# Changing a minibinder step by step against a hemerythrin-like protein

The target was a hemerythrin-like domain-containing protein from the Cyanobacteriota/Melainabacteria group.

Target sequence: MGENAQGDAHVVDMLRADHGQIRELLSRLEMADKAEQDRVLADLFLDLRIFSVLEQQFFYPSLSPIVDEKQILELGKELYFMLTLMLELESTYASEEPLQTTLAQLRVCFDQHVTKDEGLFKQMERWAVDCRSQLSIVADKMEVYRVELKQKLCRNFKAQCQNSFAPPALVHRRCA

Starting binder: MSDSEVAEVLGKVFNLIVLNGDDSKSEKSIKEILKILRDFVFDDSELTDEDIEELKKQSEKLLKQ

Folding the sequences together gives this model.
Amino acid sequence: MGENAQGDAHVVDMLRADHGQIRELLSRLEMADKAEQDRVLADLFLDLRIFSVLEQQFFYPSLSPIVDEKQILELGKELYFMLTLMLELESTYASEEPLQTTLAQLRVCFDQHVTKDEGLFKQMERWAVDCRSQLSIVADKMEVYRVELKQKLCRNFKAQCQNSFAPPALVHRRCA
Amino acid sequence: MSDSEVAEVLGKVFNLIVLNGDDSKSEKSIKEILKILRDFVFDDSELTDEDIEELKKQSEKLLKQ
């Protein structure tokens, strides 16, 4: 079980798994009661943060040989827009206001982003025949950084709890 | 700055916001960064030399934590 896993260029598989998980969390949040909202929001914010950083730091720069600099910049702007919606959703939740508008905006933005990523995956697969070793290196770096980022985000969360009297619900939202 | 250089700056700033978003000491710097980037992102305005310098200044504050 896993002993036959190959280190082929799995950037696409990794990002598609992220897409699926984030869509699942968005759907659960739409139907969640107040208690479940705490857990789902914490998972969503963690996964979306990690996903966005992996794209900004590793995936999009790796595409520079085959996509226009302007297109890379516009994708980066889209990730910032999603970050602002995520921060707004967190603030709305903390204020105990209805989430529906910001959540709908985030879902539309994320779905549009997934569609753009799928177009990039198609372009990358054509190009990847000549660059498999480079893409394998990118995937390895993303896996390493995913682990480091998870640990850092969870470590920072624990440090804040030790140094403050933050509510337990806030703790659960930051770390799974 | 070229689009490539702007994208690189945005990527680094994005990472710093993510890593420091929960720290109360970082709140001012993150707010200033998001304020600078709001018009650029939403209104397709250009980042001025003053904007770039302020982004660098606020980013250095986040790195020194």

All structures and effects on binding were predicted by computer rather than measured.

## Step 1: L10V and F42M

L10V in the binder's first helix and F42M in its second were together predicted to bind worse than the starting design, which remained the baseline. Leu10 had only grazed the target's Gln56, Leu73 and Tyr80, while Phe42 had rested against target Phe81. The variant could not be placed reliably on the target. A shorter side chain at position 10, the loss of the ring at 42, or both may have loosened the fit.

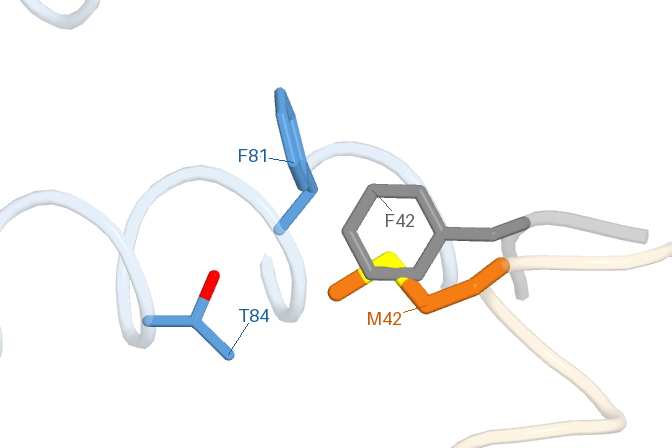
F42M beside target Phe81 and Thr84, with the old side chain gray, the new one orange and target residues blue. Throughout, dashed lines are the polar contacts of just the one model drawn; the discussion ignores those that don't recur across predictions.

## Step 2: D3M and I17T

The calculation strongly disfavored D3M with I17T, both in the first helix. Asp3 had lain against the target's Glu69, Lys70 and Leu73, and Ile17 against its Leu83. No dependable complex emerged. Methionine may have given up an attraction to the lysine, and the smaller, polar threonine may have covered Leu83 poorly.

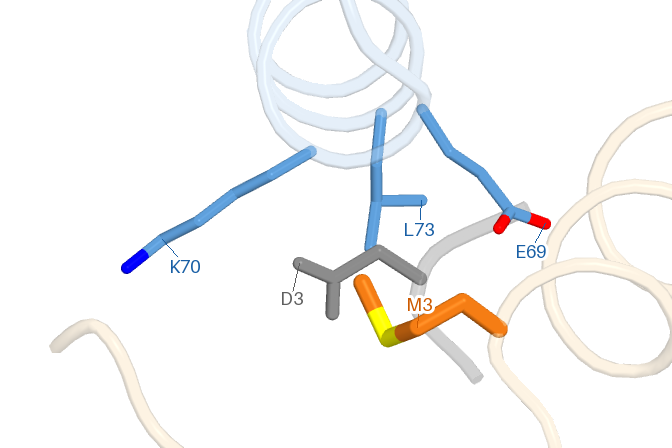
D3M with target Glu69, Lys70 and Leu73.

## Step 3: D23Q and D44G

With the loop changes D23Q and D44G, the binder was predicted to bind worse. Asp23 had hardly reached target Gln160, whereas Asp44 had formed a salt bridge with target Lys77, despite the nearby negative charge of target Glu74. The variant's placement was uncertain, but glycine cannot form that bridge and also makes a loop more flexible, both plausible costs.

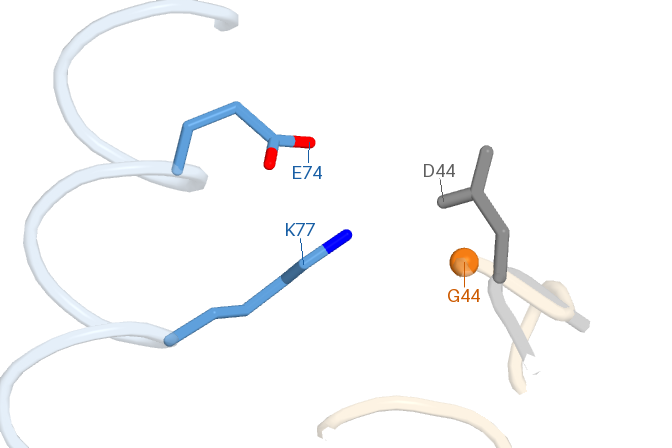
D44G near the target's Glu74 and Lys77.

## Step 4: L10H and F40W

L10H in the first helix, paired with F40W in the second, was predicted to bind far worse. Phe40 had leaned on target Leu73 and Lys77, and Leu10 had lightly touched the same leucine. The new contacts could not be established. A polar histidine or a bulky tryptophan may have fitted badly where the binder's helices met the target together.

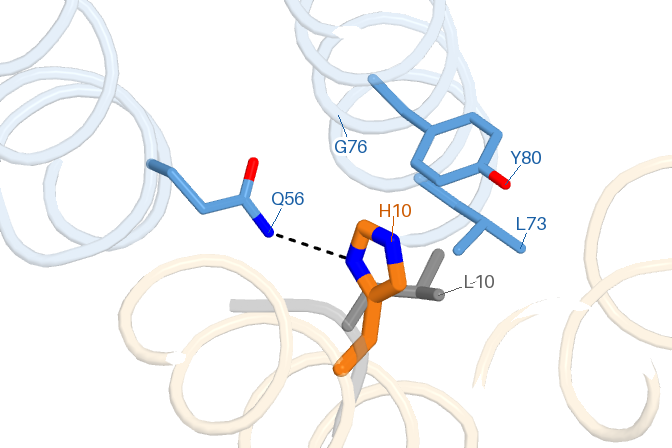
L10H among target Gln56, Leu73, Gly76 and Tyr80.

## Step 5: K12D and N15D

K12D and N15D put aspartates into the first helix and were disfavored by the calculation. Lys12 had brushed target Gln57, and Asn15 had hydrogen-bonded to target Tyr145. The model gave no trustworthy arrangement for the variant. One possible cost was partly burying negative charges, which are expensive to remove from water without a positive partner.

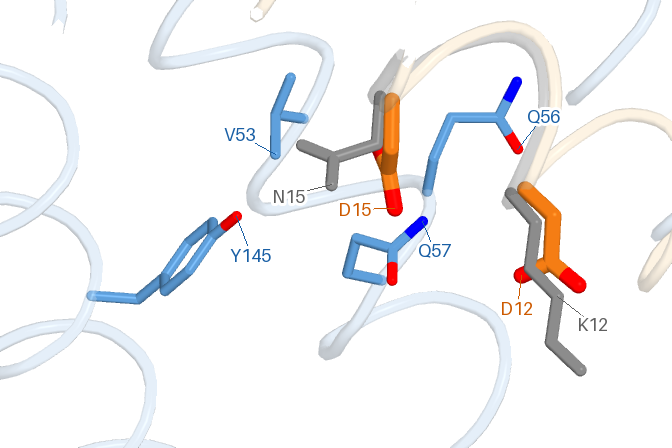
N15D and K12D overlaid on the earlier design's pose, with target Val53, Gln56, Gln57 and Tyr145.

## Step 6: S4L and N15T

S4L and N15T, both in the first helix, were predicted to bind far better and were carried into a new baseline. Like the serine before it, Leu4 lay against target Glu69, now with a backbone hydrogen bond as well. Thr15 traded the asparagine's bond to target Tyr145 for one to target Gln57 and nestled against target Val53. Elsewhere, the binder's Val18 reached target Leu153, and its Val41 reached target Phe81.

Threonine offers both a hydroxyl and a methyl group, which probably suited this partly polar, partly nonpolar patch. Because the changes came together, neither could claim the gain alone.

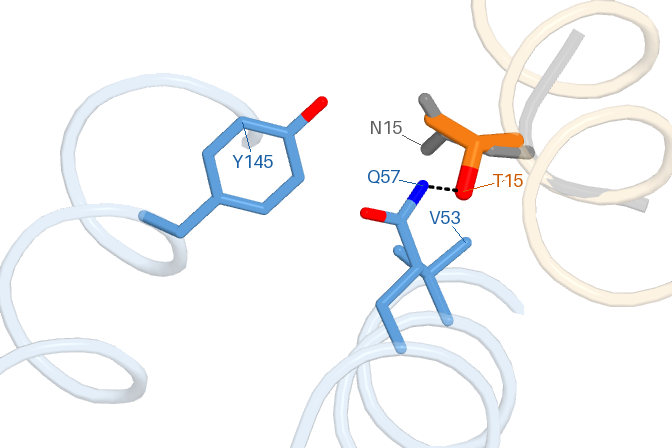
N15T alongside target Val53, Gln57 and Tyr145.

## Step 7: L4A and F42M

Against the new baseline, the calculation disfavored L4A with F42M. Ala4 kept the contact and backbone hydrogen bond with target Glu69. Phe42 had touched target Phe81 and Thr84, but Met42 retained only Phe81. The binder's Leu10 and Leu34 gained packing, yet its Leu10 and Phe14 lost backbone hydrogen bonds with target Tyr80, and its Val18 left target Leu153. These scattered shifts did not single out a cause, and both changes were dropped.

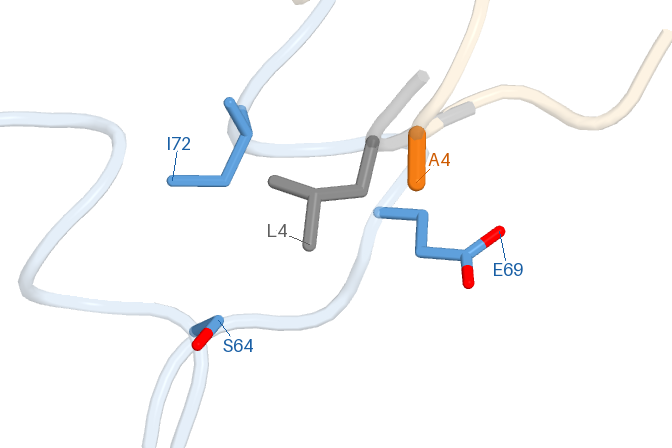
L4A with the target's Ser64, Glu69 and Ile72.

## Step 8: K31R and F42V

K31R and F42V in the second helix left predicted binding about the same, so the baseline stood. Lys31 had had no steady partner, whereas Arg31 met target Phe165. Position 42 moved from the target's Phe81 and Thr84 to its Leu170 and Arg173. The binder also shifted as a whole, apparently exchanging one set of contacts for another of similar worth.

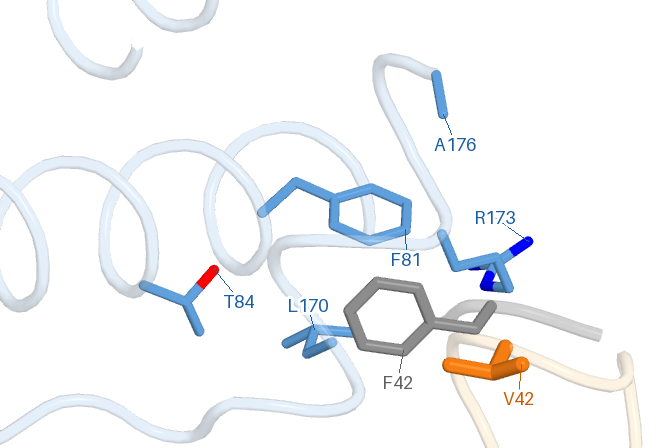
F42V with target Phe81, Thr84, Leu170, Arg173 and Ala176.

## Step 9: L4M and F14K

The first-helix pair L4M and F14K was heavily disfavored by the calculation. Leu4 had contacted target Glu69, and Phe14 had sat among the target's Ser52, Val53, Gln56, Leu79, Tyr80 and Leu83. The variant had no convincing bound position. Putting a charged lysine into that largely nonpolar site was a likely burden, though the methionine may have contributed.

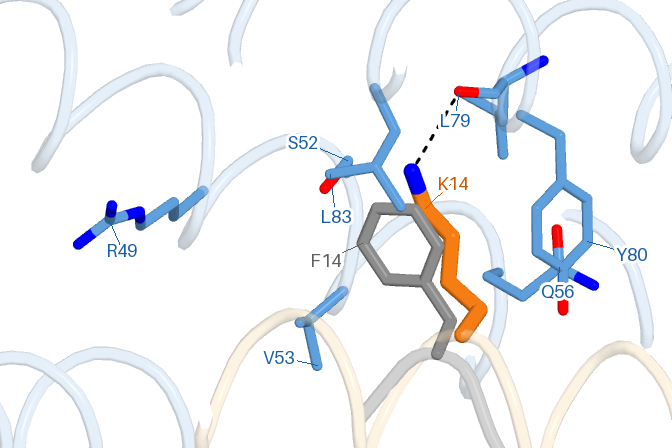
F14K amid target Arg49, Ser52, Val53, Gln56, Leu79, Tyr80 and Leu83.

## Step 10: F14H and D23N

The calculation favored F14H in the first helix together with D23N in the following loop, and both entered the baseline. His14 kept the phenylalanine's packing against the target's Gln56, Leu79 and Leu83, gave up Val53 and Tyr80, and added hydrogen bonds to Ser52 and Gln56. The binder's Leu10 lost its backbone bond with target Tyr80 but settled against target Gly76 and Lys77, while binder Val18 gained target Leu83.

Histidine plausibly preserved a flat ring while satisfying the site's polar groups. Position 23 had no lasting target contact before or after, although removing its charge could have helped indirectly.

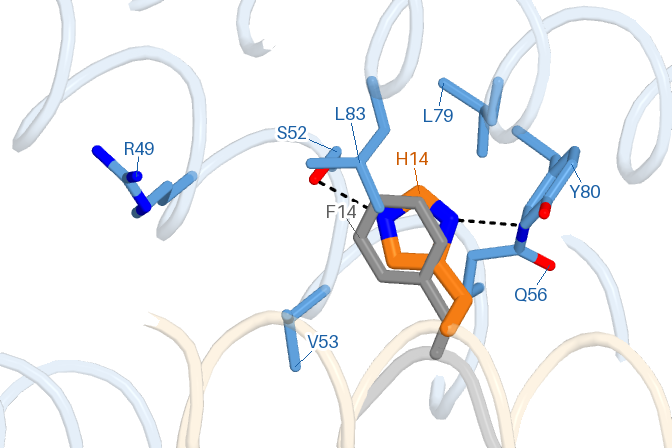
F14H amid target Arg49, Ser52, Val53, Gln56, Leu79, Tyr80 and Leu83.

## Step 11: A7F and L34Q

A7F in the first helix and L34Q in the second were neither favored nor disfavored by the calculation, and were not kept. Ala7 had touched only target Leu73, while Phe7 also spread over the target's Gln56, Tyr60, Pro61, Ile72 and Gly76. Meanwhile, Gln34 merely skimmed target Tyr80, where the leucine had packed, and binder Leu4 lost target Ile72. Gains and losses may have canceled, or the added contacts may have been worth little.

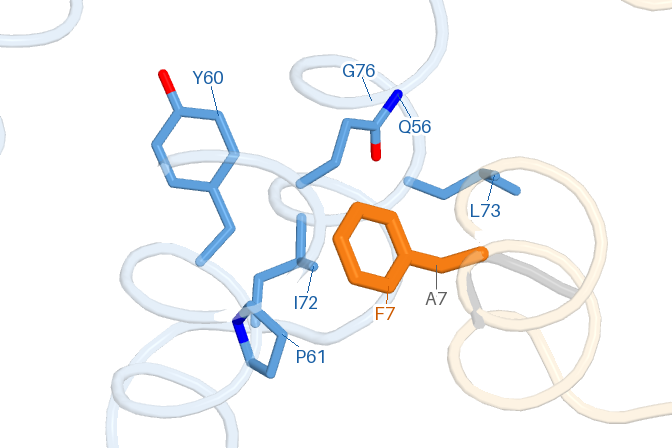
A7F facing target Gln56, Tyr60, Pro61, Ile72, Leu73 and Gly76.

## Step 12: L10E and H14I

Combining L10E and H14I gave a design predicted to bind much worse. Leu10 had covered the target's Gly76, Lys77 and Tyr80, one helical turn from His14 and its hydrogen bonds. The predicted complex was too uncertain to read. Isoleucine cannot make those side-chain bonds, and glutamate probably made a poor substitute for nonpolar packing, even beside a lysine.

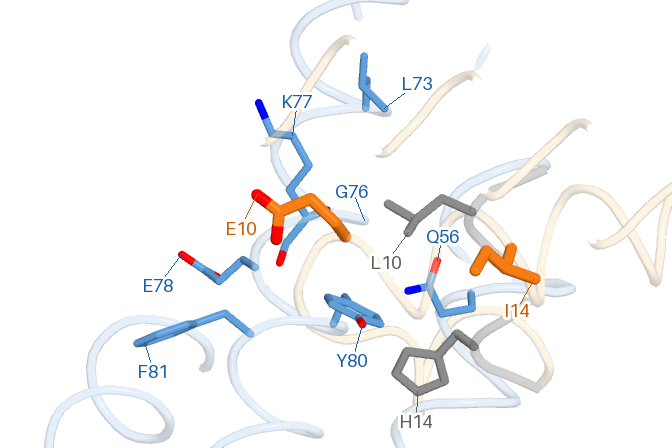
H14I and L10E overlaid on the earlier design's pose, with target Gln56, Leu73, Gly76, Lys77, Glu78, Tyr80 and Phe81.

## Step 13: G11T and H14V

G11T with H14V, in the middle of the first helix, was sharply disfavored by the calculation. Gly11 had made a backbone hydrogen bond with target Gln57; Thr11 instead bonded to target Gln56 and pressed against both glutamines. Val14 touched target Tyr80 and Leu83 but lacked the histidine's bonds to target Ser52 and Gln56. The binder also lost its packing of Leu4 against target Ile72 and Val18 against target Leu153. Valine may have underfilled the site, and threonine may have crowded a close approach that glycine allowed.

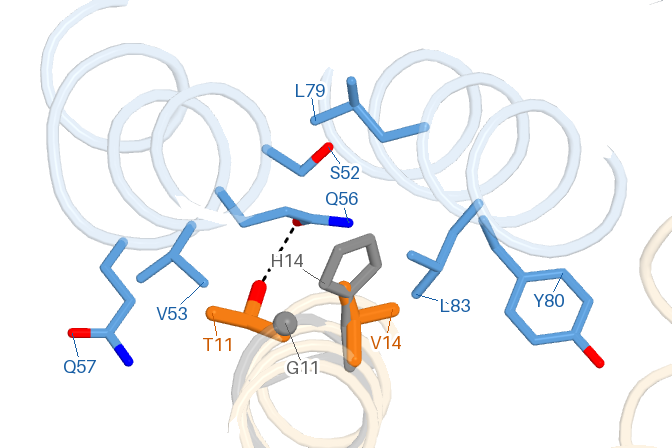
H14V and G11T with target Ser52, Val53, Gln56, Gln57, Leu79, Tyr80 and Leu83.

## Step 14: L10F and D22E

Predicted binding was far worse with L10F in the first helix and D22E in the loop. Phe10 met the same target residues as the leucine, namely Gly76, Lys77 and Tyr80. Asp22 had rested on target Asn156, whereas Glu22 touched target Gln160 and came close to target Glu90. Binder Leu4 again lost target Ile72. Repulsion between the glutamates or strain from the larger ring was possible, but the contacts did not clearly explain so large a drop.

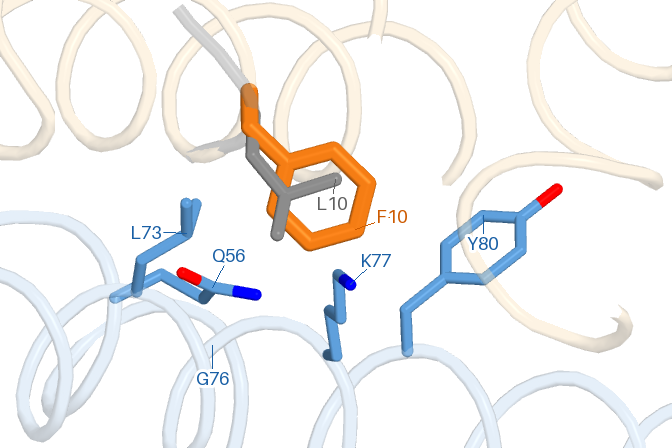
L10F beside target Gln56, Leu73, Gly76, Lys77 and Tyr80.

## Step 15: A7L and F42M

A7L and F42M made little difference to predicted binding, and the baseline was retained. Leu7 added target Pro61 to the alanine's contact with target Leu73, and Met42 replaced the phenylalanine against target Phe81. Binder Asp22 gained a backbone hydrogen bond with target Gln160, while binder Leu4 parted from target Ile72. F42M had appeared in the disfavored pairs of steps 1 and 7, so its effect may have been small or dependent on the surrounding sequence.

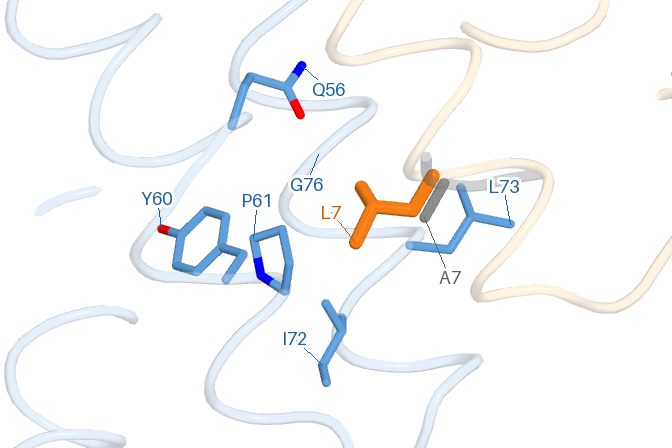
A7L near target Gln56, Tyr60, Pro61, Ile72, Leu73 and Gly76.

## Step 16: A7Y and T15W

The design carrying A7Y and T15W was predicted to bind about as well as the baseline and did not replace it. Tyr7 hydrogen-bonded to the backbone of target Gln56 and extended packing from target Leu73 to Gln56, Ile72 and Gly76. Trp15 stayed on target Val53 but bonded to target Tyr145 instead of Gln57. In exchange, the binder's Gly11 and His14 lost their bonds to target Gln57 and Gln56, respectively, and its Leu4 lost target Ile72. The large rings seemed to displace about as much as they supplied.

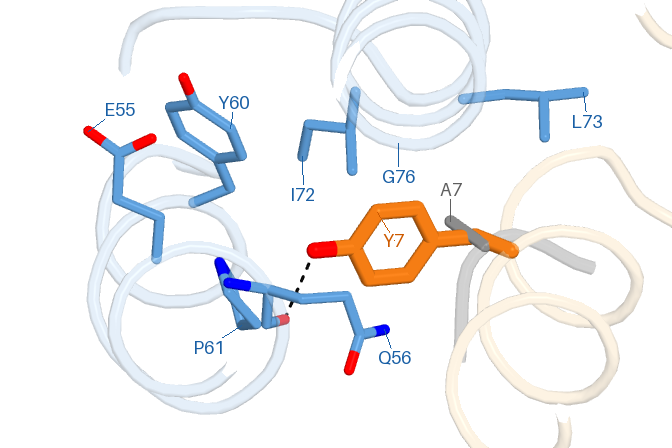
A7Y with target Glu55, Gln56, Tyr60, Pro61, Ile72, Leu73 and Gly76.

## Step 17: T15Y and V41F

The calculation strongly disfavored T15Y in the first helix with V41F in the second. Thr15 had engaged target Val53 and Gln57, and Val41 had fitted against target Tyr80 and Phe81. No reliable binding geometry was found. Since position 15 had accommodated tryptophan in step 16, crowding at position 41 was a reasonable suspicion, though this pair could not confirm it.

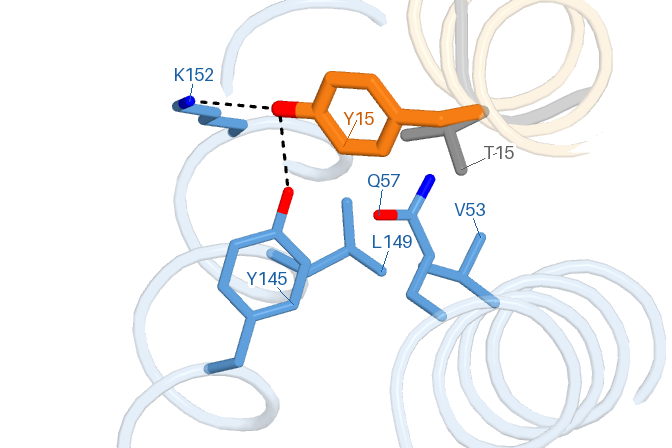
T15Y beside target Val53, Gln57, Tyr145, Leu149 and Lys152.

## Step 18: L4K and I33T

L4K in the first helix and I33T in the second were roughly neutral in the calculation and were not adopted. Leu4 had contacted the target's Ser64, Glu69 and Ile72, of which Lys4 kept only Glu69. Position 33 scarcely reached target Tyr80 with either side chain. Lysine's positive charge near the glutamate may have offset the lost packing, although no salt bridge was modelled.

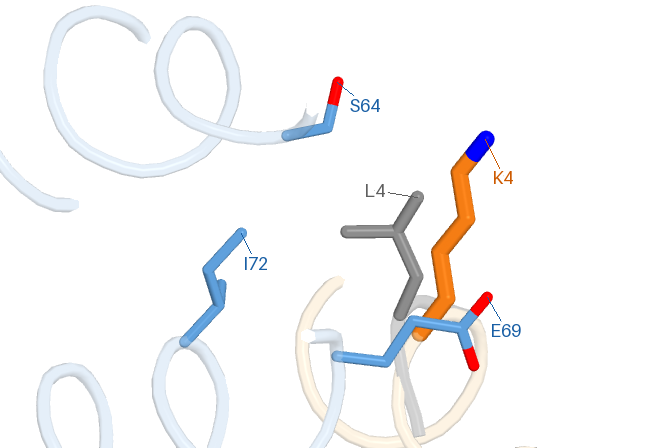
L4K next to target Ser64, Glu69 and Ile72.

## The design with S4L, F14H, N15T and D23N

The best design overall was the baseline reached in step 10, which was predicted to bind far better than the start and had a confidently modelled interface.

Final binder: MSDLEVAEVLGKVHTLIVLNGDNSKSEKSIKEILKILRDFVFDDSELTDEDIEELKKQSEKLLKQ

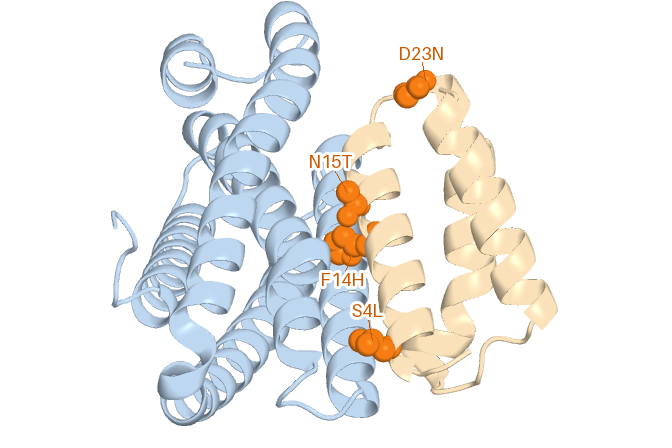
The whole final complex, with the target pale blue, the binder pale orange and the side chains from S4L, F14H, N15T and D23N as orange spheres.

## What the predictions favored against this target

The binder's first helix carried most of the interface. The predictions favored histidine at position 14, a ring able to pack against target Leu79 and Leu83 while bonding to target Ser52 and Gln56. They also favored threonine at 15, spanning target Val53 and Gln57, in combination with leucine at 4 near target Glu69. Around these, the binder retained a small Gly11 and the aliphatic Leu10, Ile17 and Val18.

In the second helix, the binder's nonpolar Leu34, Leu37, Phe40, Val41 and Phe42 covered the target surface around Leu73, Lys77, Tyr80 and Phe81. Just beyond, its acidic Asp44 paired with target Lys77.

The calculation disfavored every pair that replaced binder Leu10 or put lysine, isoleucine or valine at 14. Pairs containing G11T, N15D, I17T, D22E, V41F or D44G also fared poorly, which argued for avoiding them, though none was tested alone. Larger side chains at position 7 added contacts without a net predicted gain. Overall, the predictions favored side chains that matched the target's mixed polar and nonpolar patches while leaving neighboring contacts largely intact.